User: The target is an HPt domain-containing protein from Bacteroidota.

Target sequence: MEQPNLNYIKELSGGDAGFEKKLIGVVQTELPQEIAEYEGNMNDSAFAKAAENVHKIKHKLGIVGLEKGYELAIAYEDELKEGKSTLKEEFDSILTAVIHFIKDL

Starting nanobody, numbered sequentially: QVQLVESGGGLVQPGGSLRLSCAASGSISDAFLVGWYRQAPGEQRESVASMTSDGLTNYADSVKGRFTISRDNAKNTVALQMNSLKPEDTAVYYCHAFEFVDGKARHYWGQGTQVTVSS

Folding the sequences together gives this model.
Amino acid sequence: MEQPNLNYIKELSGGDAGFEKKLIGVVQTELPQEIAEYEGNMNDSAFAKAAENVHKIKHKLGIVGLEKGYELAIAYEDELKEGKSTLKEEFDSILTAVIHFIKDL
Amino acid sequence: QVQLVESGGGLVQPGGSLRLSCAASGSISDAFLVGWYRQAPGEQRESVASMTSDGLTNYADSVKGRFTISRDNAKNTVALQMNSLKPEDTAVYYCHAFEFVDGKARHYWGQGTQVTVSS
């Protein structure tokens, strides 16, 4: 079972603690906002706009080490563009796990 | 696959300016991070400037205030404006992109362009 982690962020920062903090900060600041927009669009059944939110969210899932979550997000983004939401519950559970992870950083 | 090609390197006097450009063969709008690295002879490759997909920038301390990274997603290009160049900036400069493809982290590197700052 994959778990969120900072391995890619540490790799990209290359030992620069300031850059590492900037990258972590991007995730901590932007991901909750993107999730809130996603939830609002899903509540409005605005699936095309929700797909745009998932597009941005998936990159943050990848950077926090959720490679399988990234793949799920690709499929979810694609089905939302077609007006389908069959992966919603699985995707939302991933978001819950990531939010818990980034709040404790 | 994304291919990155740098241009704009050359010989310049101290205090001069150069603008490096990096052309991508595919879209870089999905790259989490794009940037510029440099490597002088006998040294390790080091990050010079980087930018996230949402526009957050980071610069090495040695270049802050002198270098500016920018990107144009419509043209699939990344640029590095280098002002007030010093002999210590002499290096091969590489364009870099980091993204996820099929759930795997991928690093893309250009071939490099030589920048020489000398009288």
């Amino acid at each position: 079972m994959e778990q969120p982690n900072l391995n890619y962020i540490k790799e990209l920062s290359g030992g620069d603690a300031g850059f590492e903090k900037k990258l972590i900060g991007v995730v901590q600041t932007e991901l909750p906002q993107e999730i809130a927009e996603y939830e609002g669009n899903m509540n409005d059944s605005a699936f095309a706009k929700a797909a745009e939110n998932v597009h941005k969210i998936k990159h943050k899932l990848g950077i926090v080490g959720l490679e399988k979550g990234y793949e799920l997000a690709i499929a979810y983004e694609d089905e939302l563009k077609e007006g389908k939401s069959t992966l919603k519950e699985e995707f939302d559970s991933i978001l819950t796990a990531v939010i818990h992870f980034i709040k404790d950083l | 696959q994304v291919q990155l090609v740098e241009s704009g390197g050359g010989l310049v006097q101290p205090g001069g300016s150069l603008r490096l450009s990096c052309a991508a063969s595919g879209s870089i709008s999905d790259a989490f991070l794009v940037g510029w690295y440099r490597q002088a002879p006998g040294e390790q490759r080091e990050s010079v400037a980087s930018m996230t997909s949402d526009g957050l920038t980071n610069y090495a301390d040695s270049v802050k205030g002198r270098f500016t990274i920018s990107r144009d997603n419509a043209k699939n290009t990344v640029a590095l404006q280098m002002n007030s160049l010093k002999p210590e900036d002499t290096a091969v400069y590489y364009c870099h992109a980091f993204e996820f493809v099929d759930g795997k982290a991928r690093h893309y590197w250009g071939q490099g362009t030589q920048v020489t700052v000398s009288s």

Expert: All structures and binding effects discussed here are computed, not measured.

User: What does Phe100→Leu do in the nanobody's CDR3?

Expert: It is expected to reduce affinity sharply. Phe100 rests against the target's Tyr8, Gly62, Ile63 and Tyr70, and its backbone hydrogen-bonds to Tyr70. With leucine, no reliable binding pose emerges, suggesting that this patch needs a broad, flat ring. The starting design remains the reference.

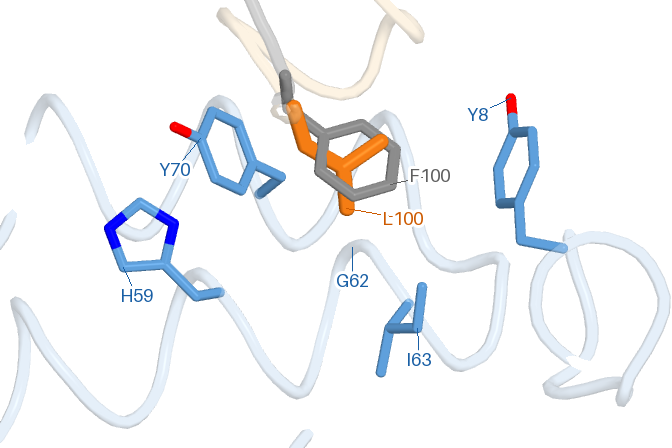
Phe100→Leu, overlaid on the earlier pose near target Tyr8, Ile63 and Tyr70, with the old side chain gray, the new orange and target residues blue. Dashes in these pictures mark polar contacts in a single prediction; some don't hold up in repeat predictions, and the text doesn't count them.

User: And Ala105→Glu, in the same loop?

Expert: This design underperforms badly in silico. Ala105 touches the target's Tyr8, whereas the glutamate variant cannot be placed with confidence. A long, charged side chain may not fit there, and the target's nearby Glu11 could repel it.

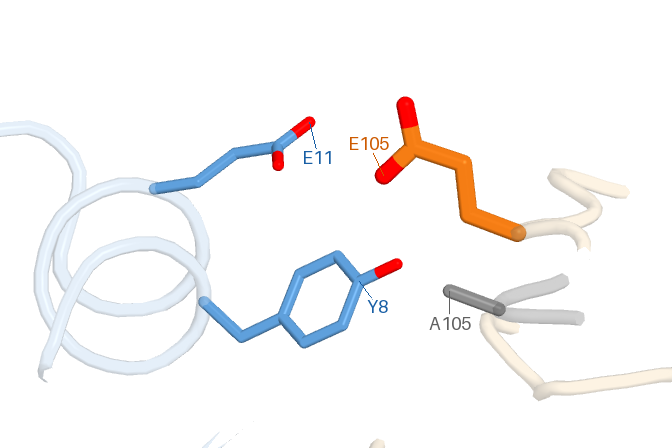
Ala105→Glu beside target Tyr8 and Glu11.

User: What about Phe32→Leu/Phe98→Trp/Phe100→Asn?

Expert: The predicted effect is strongly negative, and the pose becomes uncertain. In the reference, Phe32 in CDR1 covers the target's Leu12, Leu23 and Ile63, while Phe98 in CDR3 meets Tyr8, Leu12 and Ile63. Losing the ring at 100 could be enough, but the three mutations cannot be separated.

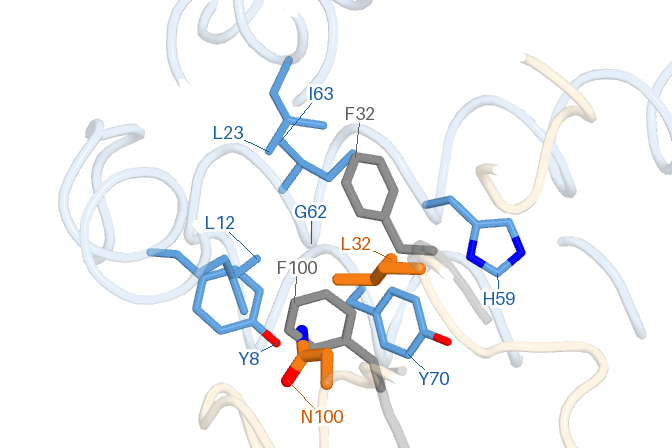
Phe32→Leu and Phe100→Asn near target Leu12, Leu23, Ile63 and Tyr70.

User: How does Asp54→Ser in CDR2 fare?

Expert: It is predicted to bind much more tightly and becomes the reference. Asp54 forms a salt bridge with the target's Lys60 but also sits near its acidic Glu30 and Glu34. Neutral serine gives up the bridge and hydrogen-bonds to Glu30. Relief from repulsion probably outweighs the lost charge pair.

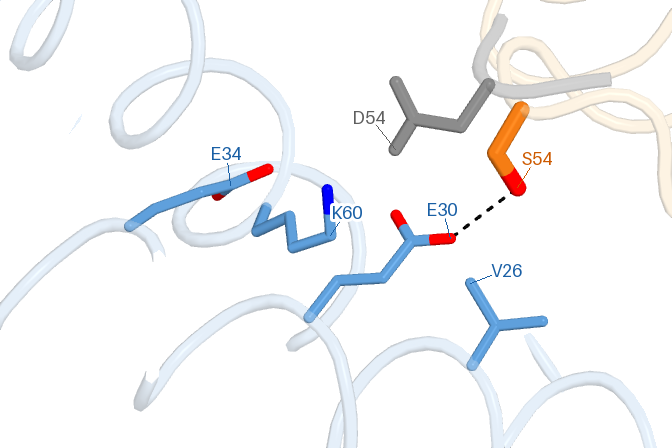
Asp54→Ser among target Glu30, Glu34 and Lys60.

User: What happens with Ala105→Gly?

Expert: It is expected to enhance affinity, and the reference now carries it too. Alanine's contact with target Tyr8 gives way to a backbone hydrogen bond, and the binder's Lys104 gains a salt bridge to target Glu67, although Phe100 loses its hydrogen bond to Tyr70. Removing the side chain may let the loop settle closer, consistent with glutamate's result here.

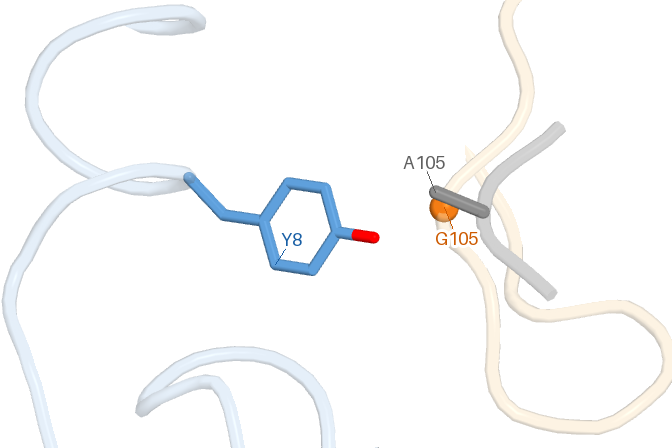
Ala105→Gly next to target Tyr8.

User: And Thr52→Ile in CDR2?

Expert: Predicted affinity is essentially unchanged, so the reference stays. Threonine only grazes the target's Leu23 and Val26, while isoleucine sits firmly against both. However, the binder's Asp30 loses its hydrogen bond to target His55, which may offset the added hydrophobic contact.

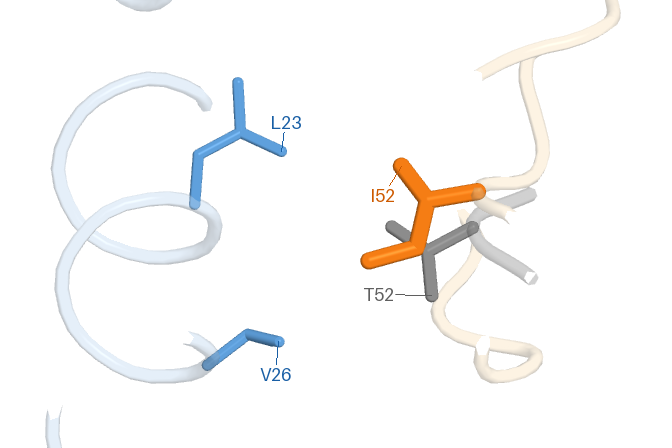
Thr52→Ile beside target Leu23 and Val26.

User: What comes of Leu33→Phe/Phe100→Val/His107→Phe?

Expert: The design is predicted to bind far more weakly. Phe33 keeps leucine's contacts with target Leu12 and Phe19, but Val100 no longer reaches Tyr8. Phe107 lies against the target's Tyr8, Glu11 and Leu12, giving up histidine's hydrogen bond to Glu11. Shrinking residue 100 is a plausible cause, though not an isolated one.

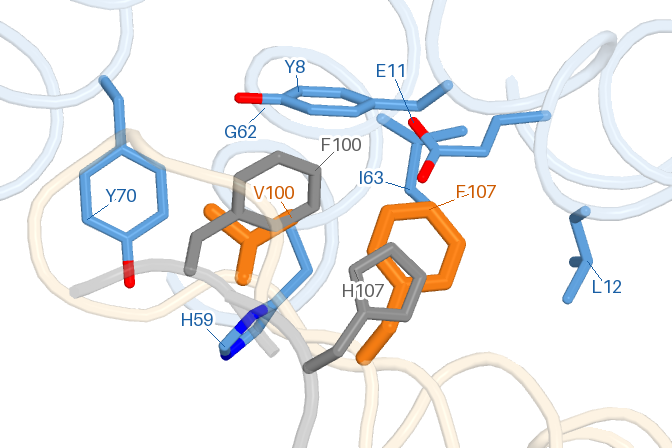
Phe100→Val and His107→Phe near target Tyr8, Glu11, Leu12 and Tyr70.

User: How about Phe32→Met/Ser50→Phe/Asp102→Asn?

Expert: In silico, it underperforms by a wide margin. Met32 keeps target Ile63 but trades Leu12 for His59, and residue 102 still only brushes Glu71. Where Ser50 hardly reaches the target's Phe19, phenylalanine contacts Phe19, Leu23 and Val26. Its bulk may displace CDR2, since the binder's Leu56 and Thr57 lose target Lys22, but no single mutation can be blamed.

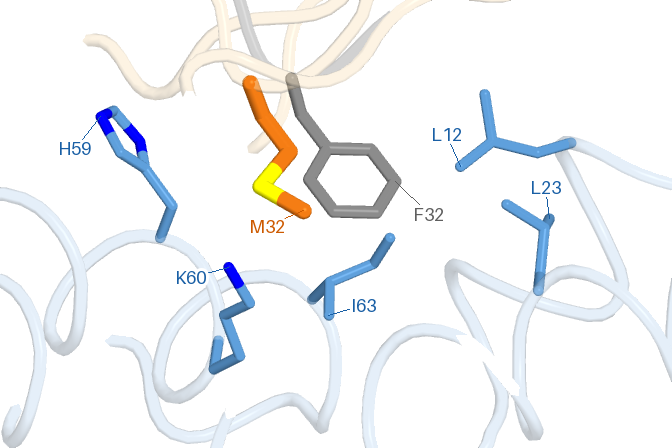
Phe32→Met near target Leu12, His59 and Ile63.

User: What does Phe100→Gln do?

Expert: Its predicted effect is strongly negative. Glutamine hydrogen-bonds to the backbone of target Gly62 and still touches Tyr70, but loses Tyr8 and Ile63. One polar bond apparently cannot replace the surface an aromatic ring covers.

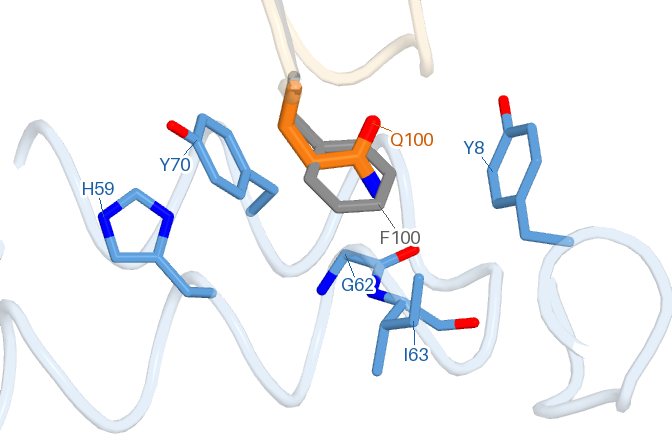
Phe100→Gln among target Tyr8, Gly62, Ile63 and Tyr70.

User: And Phe32→Tyr/Thr52→Ile/Ser53→Ile?

Expert: This design outperforms the reference in silico and replaces it. Tyr32 keeps target Ile63 and exchanges Leu12 for His59. Ile52 rests on the target's Val26, and Ile53 reaches His59, where serine had no consistent partner. Since Thr52→Ile alone is neutral, the gain probably involves the other mutations, perhaps through better coverage of His59.

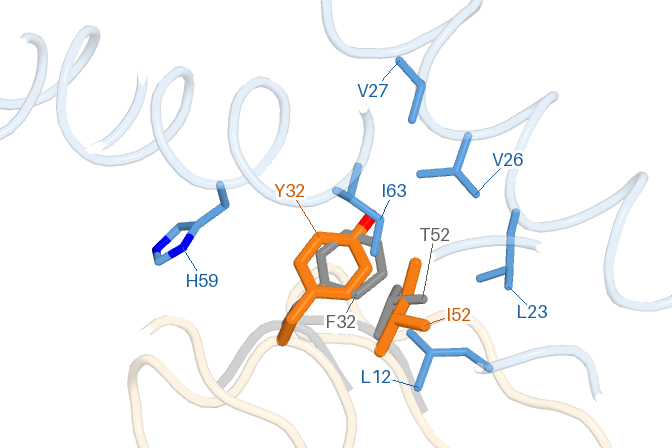
Phe32→Tyr and Thr52→Ile near target Val26, His59 and Ile63.

User: What about Asp30→Asn in CDR1?

Expert: No real change in affinity is expected, and the reference is kept. Aspartate hydrogen-bonds to the target's His55 and leans on His59, while asparagine only skims both. Those contacts seem to contribute little.

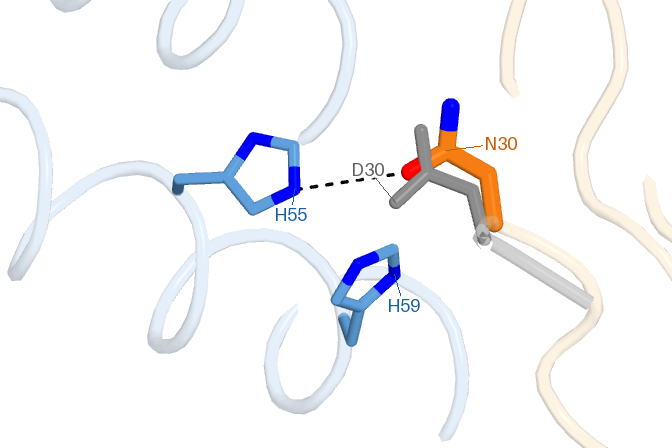
Asp30→Asn beside target His55 and His59.

User: How does Phe100→Trp compare?

Expert: It is predicted to bind about as tightly, so Phe100 stays. Tryptophan covers the same target residues: Tyr8, Gly62, Ile63 and Tyr70. Set against leucine and glutamine, this suggests that a large aromatic face matters, with nothing gained from a second ring.

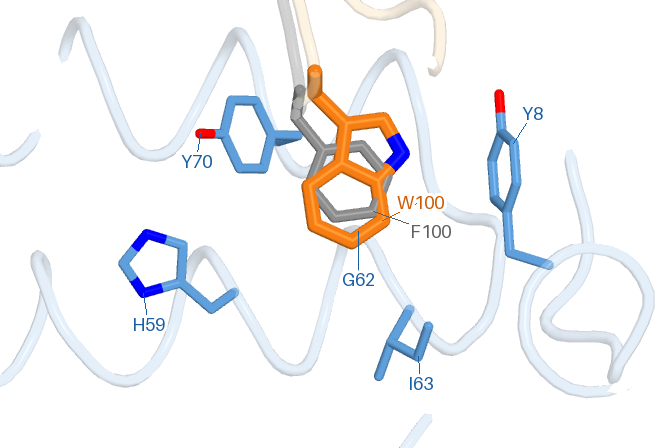
Phe100→Trp among target Tyr8, Gly62, Ile63 and Tyr70.

User: What happens with Leu33→Glu/Ser54→Tyr/Phe100→Tyr?

Expert: A large reduction in affinity is expected, with no dependable pose. Glu33 would put a charge against the target's hydrophobic Leu12 and Phe19, and Tyr54 replaces the small hydrogen-bond partner of Glu30. Tyr100 keeps a ring, but its own effect cannot be read from this combination.

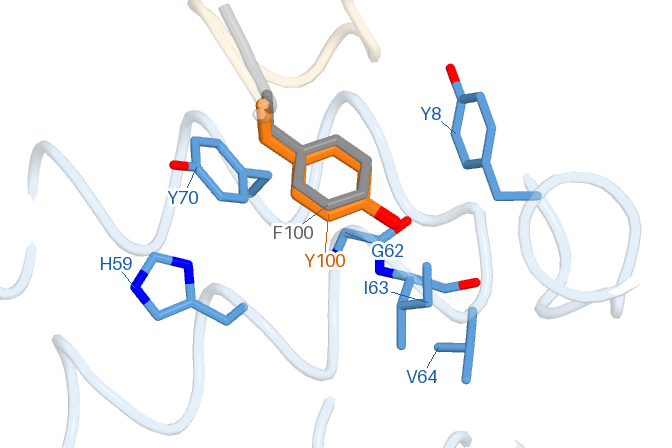
Phe100→Tyr, overlaid on the earlier pose near target Tyr8, Gly62, Ile63 and Tyr70.

User: And Ile52→Val/Phe100→Asn/Lys104→Asn?

Expert: The design underperforms heavily in silico, and its placement is unresolved. The mutations shorten the side chain touching target Val26, remove the ring at 100 and take away the charge that pairs with target Glu67. The single mutations at 100 make the ring a likely factor, without clearing the others.

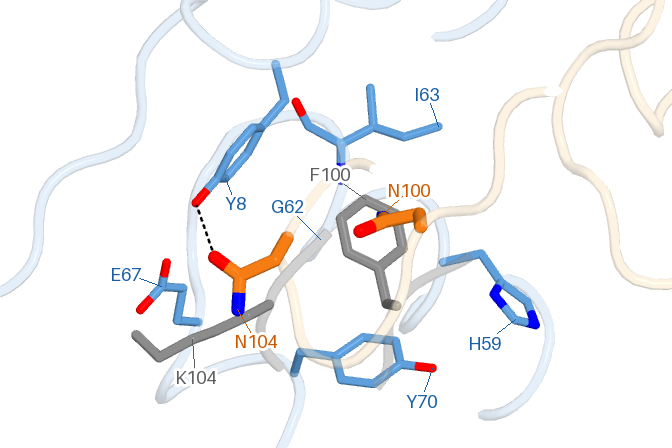
Phe100→Asn and Lys104→Asn near target Tyr8, Glu67 and Tyr70.

User: What does Asp102→Ser do in CDR3?

Expert: The predicted effect is neutral, leaving the reference in place. Asp102 lies near the target's like-charged Glu71, which serine scarcely contacts. Unlike at 54, no hydrogen bond replaces the repulsion, which may be mild here anyway.

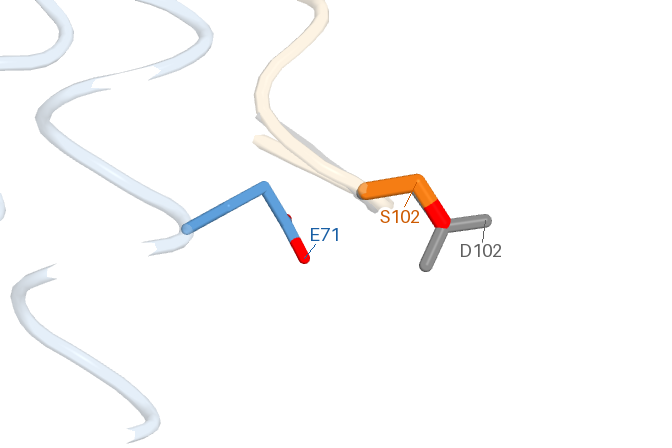
Asp102→Ser next to target Glu71.

User: How about Leu33→Ile/Ile53→Phe/Ser54→Gly?

Expert: Binding is predicted to be much weaker. Ile33 keeps target Leu12 but loses Phe19, Phe53 still meets His59, and Gly54 cannot make serine's hydrogen bond to Glu30. Either loss could matter, as could the added bulk at 53.

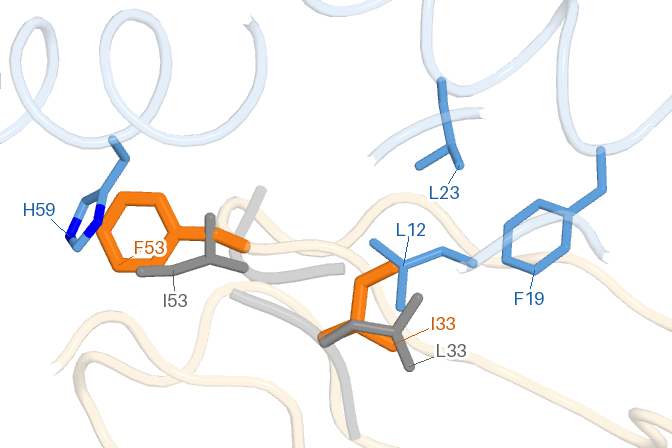
Leu33→Ile and Ile53→Phe near target Leu12, Phe19 and His59.

User: Which design is best overall?

Expert: The one carrying Phe32→Tyr/Thr52→Ile/Ser53→Ile/Asp54→Ser/Ala105→Gly. It is predicted to bind much more tightly than the starting nanobody, with a confidently modelled interface.

Its sequence: QVQLVESGGGLVQPGGSLRLSCAASGSISDAYLVGWYRQAPGEQRESVASMIISGLTNYADSVKGRFTISRDNAKNTVALQMNSLKPEDTAVYYCHAFEFVDGKGRHYWGQGTQVTVSS

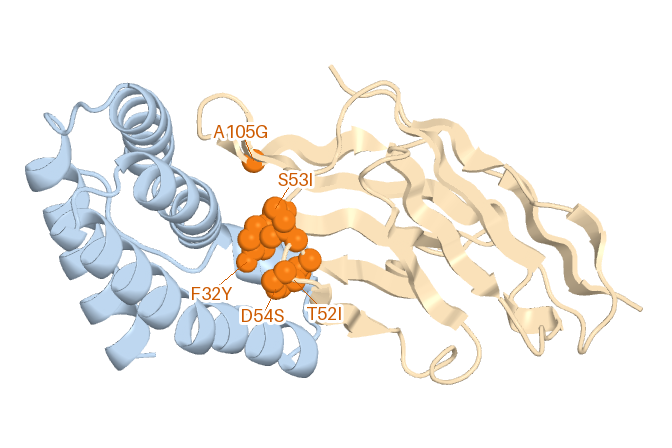
The final complex, with the target pale blue, the binder pale orange and side chains that differ from the start as orange spheres.

User: What does this target want from a binder?

Expert: The predictions favor a large aromatic, phenylalanine or tryptophan, at binder position 100, spanning the target's Tyr8, Gly62, Ile63 and Tyr70. They also favor a small, neutral hydrogen-bond donor at 54, facing target Glu30, and glycine at 105 beside Tyr8.

The best design adds hydrophobic cover from Leu33 and Phe98 around the target's Tyr8, Leu12 and Phe19, and from Tyr32, Ile52 and Ile53 around Val26, His59 and Ile63. Its Lys104 and His107 pair with target Glu67 and Glu11. The individual value of these contacts is less certain, while binder positions 30 and 102 tolerate the neutral replacements tried.

The predictions argue against aliphatic or amide side chains at 100 and acidic ones at 54 or 105. More tentatively, they discourage charge at 33 and bulk at 50.